Nanobody variants against a bacterial lipocalin-like protein

The starting design is a 116-residue nanobody that sits against the strands and loops of its target, a bacterial lipocalin-like domain-containing protein.

Target: MPPHAAAAFAGTWHLLPEQCDYQLGHPPRSGHYRLACTEDGMLSISSEWFGKNGKRHRAAFGGRADGAPYPFHDTPHADALSFESVSPTLLHSTTWHDGREVQWSERELVDGDTLVIRMRGHLSDGRSYTNVGVFRRQAD

Starting design: QLQLVESGGGLVQAGGSMRLSCAASGTIEDYSVGWHRQAPGKQRELVAKIYDDDTYYDDSVKGRFTISRDNTKNTVYLQMNSLKVEDTAVYYCAAILPFGLLVPYWGQGTQVTVSS

All structures and outcomes here are computed, with no experiment behind them. Numbering is sequential along each chain, not an antibody scheme.

The binder's CDR3 loop lays hydrophobic side chains against target residues including Leu24, Trp49 and Phe72. CDR1 and CDR2 meet the target around His26, Arg29 and Lys52, while the framework touches it near Asp125.

Problem: Is Leu97Ile with Pro104Leu an upgrade?

Solution: No, a predicted downgrade. Binder Leu97 rests on target Trp49, and binder Pro104 on target Leu24. The variant cannot be placed reliably, so it is only an inference that earlier branching and the loss of proline's rigidity disturb CDR3.

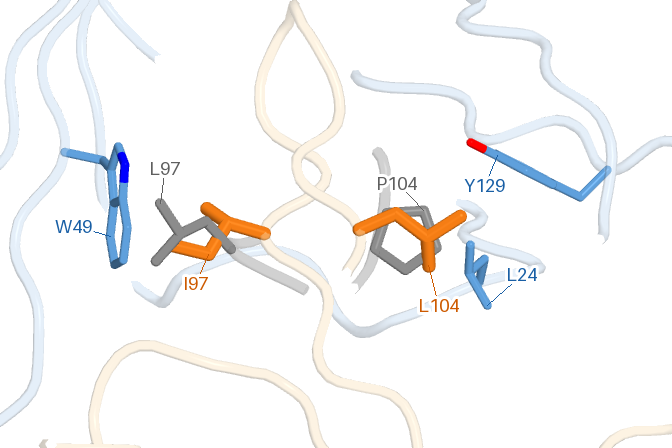
Leu97Ile and Pro104Leu are overlaid on the earlier pose near target Leu24 and Trp49, with old side chains gray, new ones orange and target residues blue. Only one of the repeated predictions is pictured each time, with dashes for its possible hydrogen bonds; only those that persist from model to model count as bonds in the text.

Problem: Is the Ser32Arg, Lys49Leu variant predicted to be the better binder?

Solution: No, predicted worse. Binder Ser32 and Lys49 hydrogen-bond to the target backbone at His26 and Gly25, respectively. The new pose is uncertain, but arginine may crowd this loop, and leucine's side chain cannot donate a hydrogen bond.

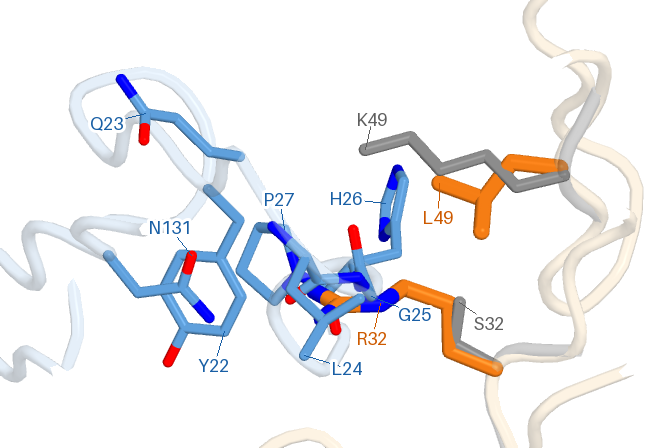
Ser32Arg and Lys49Leu are overlaid on the earlier pose beside target Gly25 and His26.

Problem: After Ser32Ala, Asp52Gly and Ile96Ala, how well does this binder bind?

Solution: Probably less well than before. The edits remove the hydroxyl that bonds to target His26, the charge that pairs with target Arg29 and Lys52, and much of the side chain covering target Leu24. No dependable pose emerges, and any of these losses could matter.

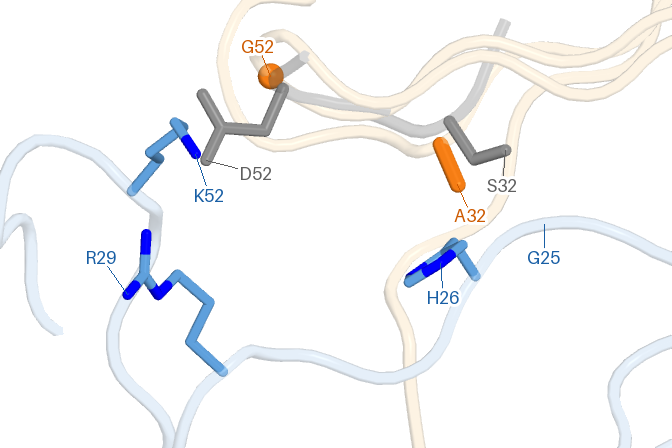
Ser32Ala and Asp52Gly appear with target His26, Arg29 and Lys52.

Problem: Is the Leu97Ile, Leu101Gly variant likely to gain or lose affinity?

Solution: Likely to lose affinity. Binder Leu97 touches target Trp49, and binder Leu101 lies against target Phe72 and Thr95. Glycine plausibly leaves that patch bare and loosens the loop, though the variant's placement is unresolved.

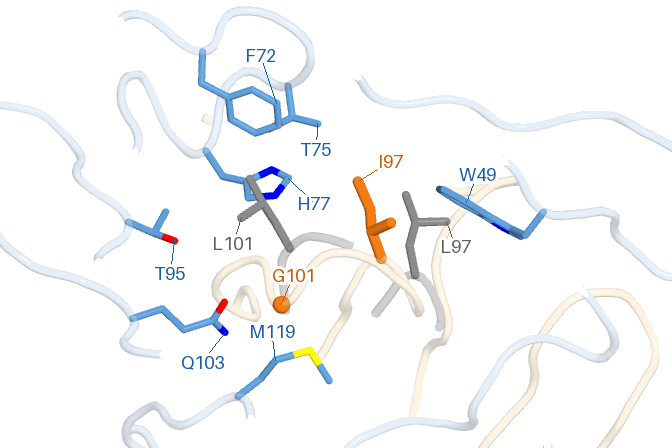
Leu97Ile and Leu101Gly appear with target Trp49, Phe72 and Thr95.

Problem: What's the verdict on Leu102Gln with Val103Lys?

Solution: Favourable: predicted binding improves, and this variant replaces the start as the running best. Binder Leu102 lies against target Met119, Tyr129 and Asn131, whereas glutamine only grazes target Gln103 and Tyr129. Lysine, like valine, leans on target His77. These sparser contacts do not explain the gain.

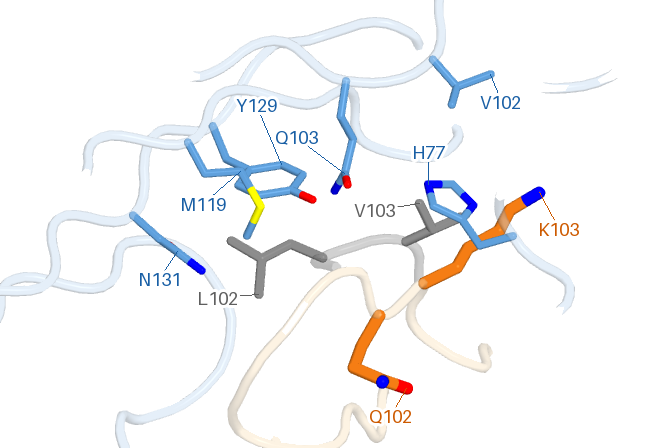
Leu102Gln and Val103Lys are shown among target His77, Gln103, Met119 and Tyr129.

Problem: If the running best acquires Asp30Asn and Phe99Tyr, which way does binding move?

Solution: Sharply downward, most likely. Binder Asp30 hydrogen-bonds to the backbone of target Lys52, and binder Phe99 nestles among target Pro28, Trp49 and Phe135. Without a trustworthy pose, the cause is conjecture: asparagine may be a poorer acceptor, or tyrosine's hydroxyl may not fit the largely nonpolar site.

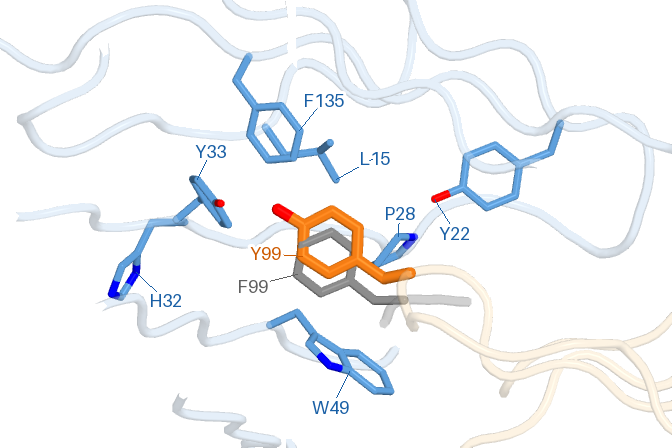
Phe99Tyr is shown with target Pro28, Trp49 and Phe135.

Problem: Is the combination of Glu29Leu, Leu101Trp and Lys103Ser an upgrade?

Solution: Yes, a large predicted upgrade, and all three edits carry forward. Tryptophan keeps leucine's contacts with target Phe72 and Leu81 and reaches target Tyr33, Ile45 and Ala59, suggesting that its broad ring fills a hydrophobic hollow. Binder Ser103 adds hydrogen bonds to target His77 and Gln103, while binder Leu29 rests on target Lys52, as the glutamate it replaces does. The trial cannot apportion the credit.

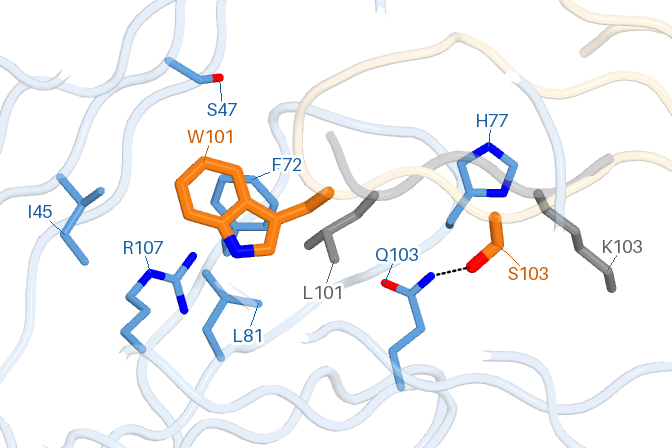
Leu101Trp and Lys103Ser appear with target Ile45, Phe72, His77, Leu81 and Gln103.

Problem: Is the Phe99Met, Ser103Leu variant predicted to be the better binder?

Solution: Yes, predicted better, and it becomes the running best. Flexible methionine occupies much of phenylalanine's site and adds a backbone hydrogen bond to target Trp49. Leucine gives up serine's bond to target Gln103 but keeps the backbone bond to target His77 and gains contact with target Val102. Either change could make the fit snugger.

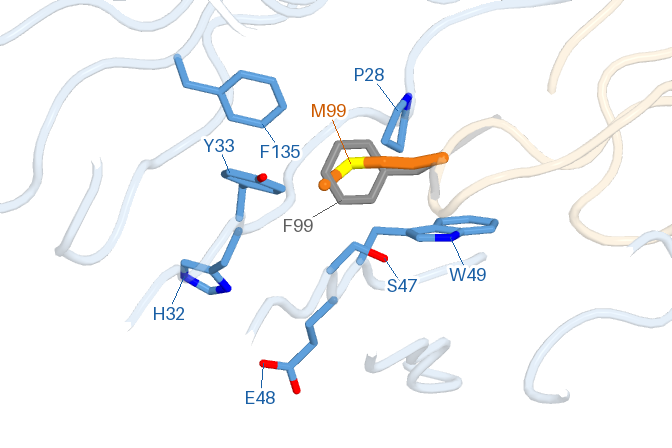
Phe99Met is shown among target Pro28, His32, Trp49 and Phe135.

Problem: After Trp101Leu and Pro104Val, how well does this binder bind?

Solution: Probably far less well than before. Leucine retains target Phe72 and Leu81 but no longer reaches target Ile45, Ala59 or Met119, and binder Asp30 loses contacts too. Valine preserves proline's contacts with target Leu24 and Tyr129. An underfilled hollow seems the likelier cause, although a looser loop may contribute.

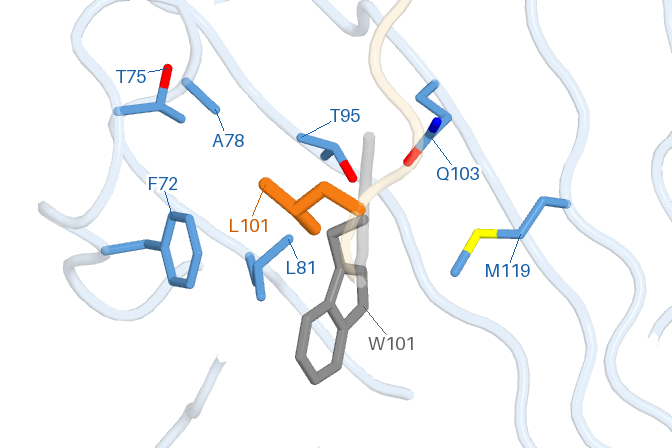
Trp101Leu appears with target Phe72, Leu81 and Met119.

Problem: Is the Leu103Asp, Tyr105Gln variant likely to gain or lose affinity?

Solution: Likely to lose a great deal. Both original residues press against target His77. Aspartate merely brushes it, losing the backbone bond, and glutamine finds no lasting partner. Binder Pro98 also loses its bond to target Tyr22. Polar replacements may leave too little surface to cover the histidine.

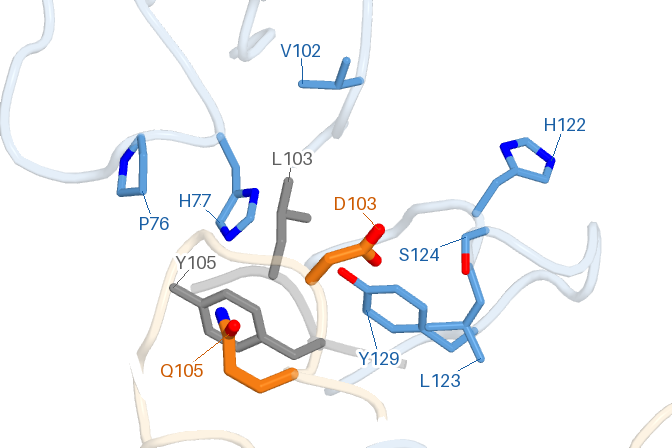
Leu103Asp and Tyr105Gln are shown near target His77, Val102 and His122.

Problem: What's the verdict on Lys49Tyr, Tyr51Gln and Leu97Tyr?

Solution: Unfavourable, with much weaker predicted binding. In the running best, binder Lys49 bonds to the backbone of target Tyr22 and Gly25, binder Tyr51 covers target His26 and Pro28, and binder Leu97 meets target Trp49. The variant has no clear placement; the new rings may crowd the interface while glutamine sacrifices aromatic packing.

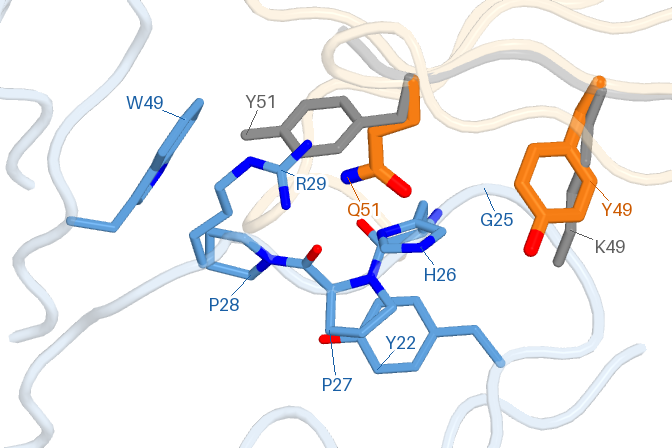
Lys49Tyr and Tyr51Gln are overlaid on the earlier pose beside target Tyr22, Gly25, His26 and Pro28.

Problem: If the running best acquires Met99Phe and Leu103Pro, which way does binding move?

Solution: Steeply downward, most likely. Phenylalanine fills methionine's site without the backbone bond to target Trp49. Proline, which lacks an amide hydrogen, loses the bond to target His77 and touches only target Val102. These losses appear to outweigh the new contacts of binder Trp101 with target Ser47 and Phe61.

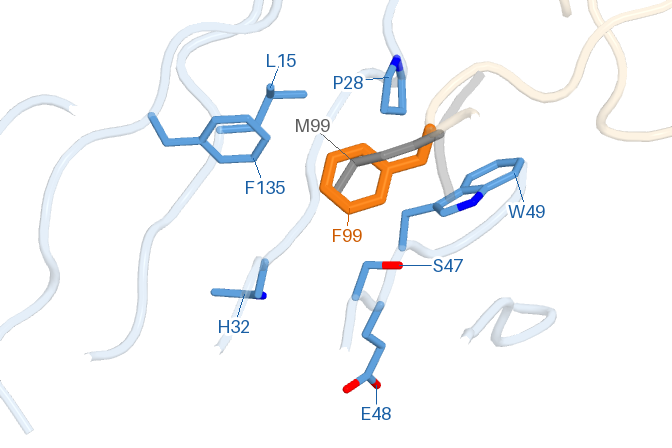
Met99Phe appears with target Pro28, Ser47, Trp49 and Phe135.

Problem: Is Ile96Asp with Leu97Tyr an upgrade?

Solution: No, a large predicted downgrade. The original pair offers aliphatic surfaces to target Leu24 and Trp49. A charge beside leucine is plausibly costly, and tyrosine may be too bulky, but the modelled pose is too uncertain to tell.

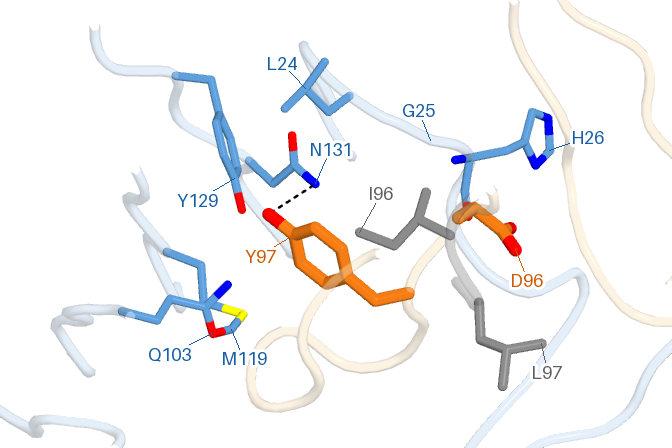
Ile96Asp and Leu97Tyr are shown with target Leu24, Gly25 and Tyr129.

Problem: Is the Tyr51Phe, Pro98Ala, Leu103Ile variant predicted to be the better binder?

Solution: No, predicted far worse. Phenylalanine still covers target His26 and Pro28. Alanine loses target Pro27 and trades a backbone bond to target Tyr22 for one to target Trp49, while binder Met99 loses its own. Isoleucine drops the backbone bond to target His77. Together these shifts suggest that CDR3 sits differently.

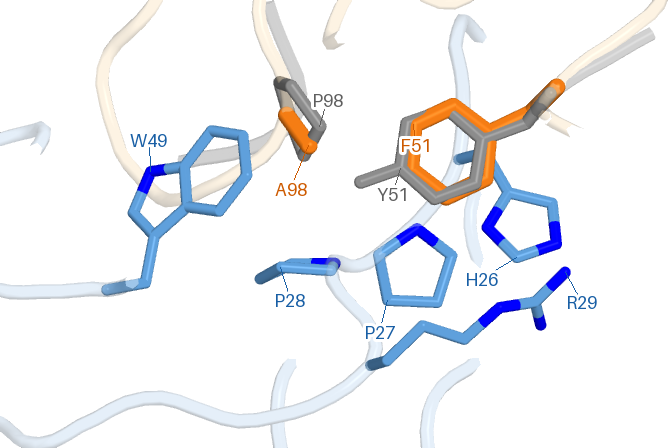
Tyr51Phe and Pro98Ala appear with target His26, Pro27, Pro28 and Trp49.

Problem: After Leu29Glu and Gln102Leu, how well does this binder bind?

Solution: Probably much less well than before. Glutamate exchanges packing against target Lys52 for a hydrogen bond to target Asn53. Binder Leu102 keeps the backbone bond to target Gln103, adds one to target Tyr129 and touches target Met119 and Asn131. The contacts offer no clear reason for the drop.

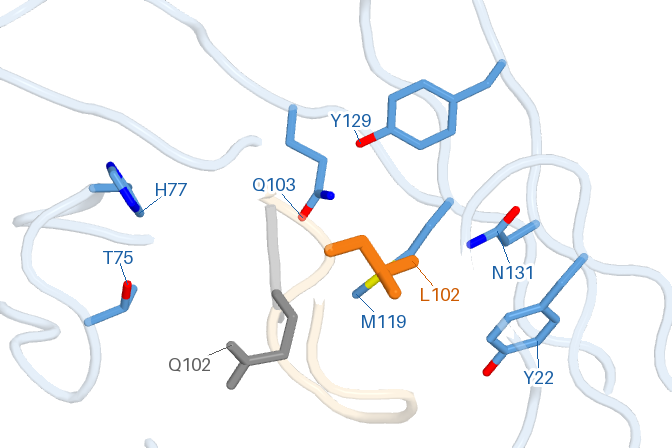
Gln102Leu is shown among target Gln103, Met119, Tyr129 and Asn131.

The overall best design comes from the Phe99Met, Ser103Leu trial and is predicted to bind far better than the start, with a confidently modelled interface. Its net edits are Glu29Leu, Phe99Met, Leu101Trp, Leu102Gln and Val103Leu.

Final design: QLQLVESGGGLVQAGGSMRLSCAASGTILDYSVGWHRQAPGKQRELVAKIYDDDTYYDDSVKGRFTISRDNTKNTVYLQMNSLKVEDTAVYYCAAILPMGWQLPYWGQGTQVTVSS

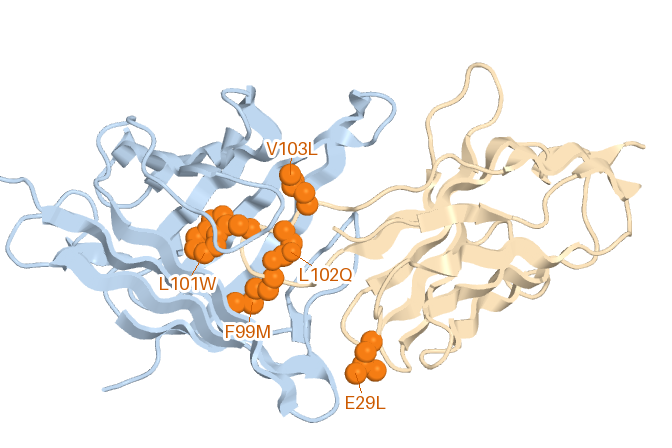
The final complex shows the target in pale blue, the binder in pale orange and the side chains that differ from the start as orange spheres.

Since every trial combines edits, preferences at single positions remain inferences. The predictions favor a mostly hydrophobic CDR3: a large aromatic at binder position 101 reaching target Ile45 and Ala59, flexible methionine at 99 beside target Trp49, and leucine at 103 with its backbone bonded to target His77. They also favor glutamine at binder position 102 and leucine at 29, for unclear reasons.

Around that core, they favor keeping the binder's aliphatic Ile96 and Leu97, rigid Pro98 and Pro104, aromatic Tyr51 and Tyr105, and the polar contacts of Asp30, Ser32, Lys49 and Asp52. They disfavor binders that shrink position 101, put an acid at 96 or 103, add bulk at 32 or 97, or give up CDR3's backbone bond to target His77.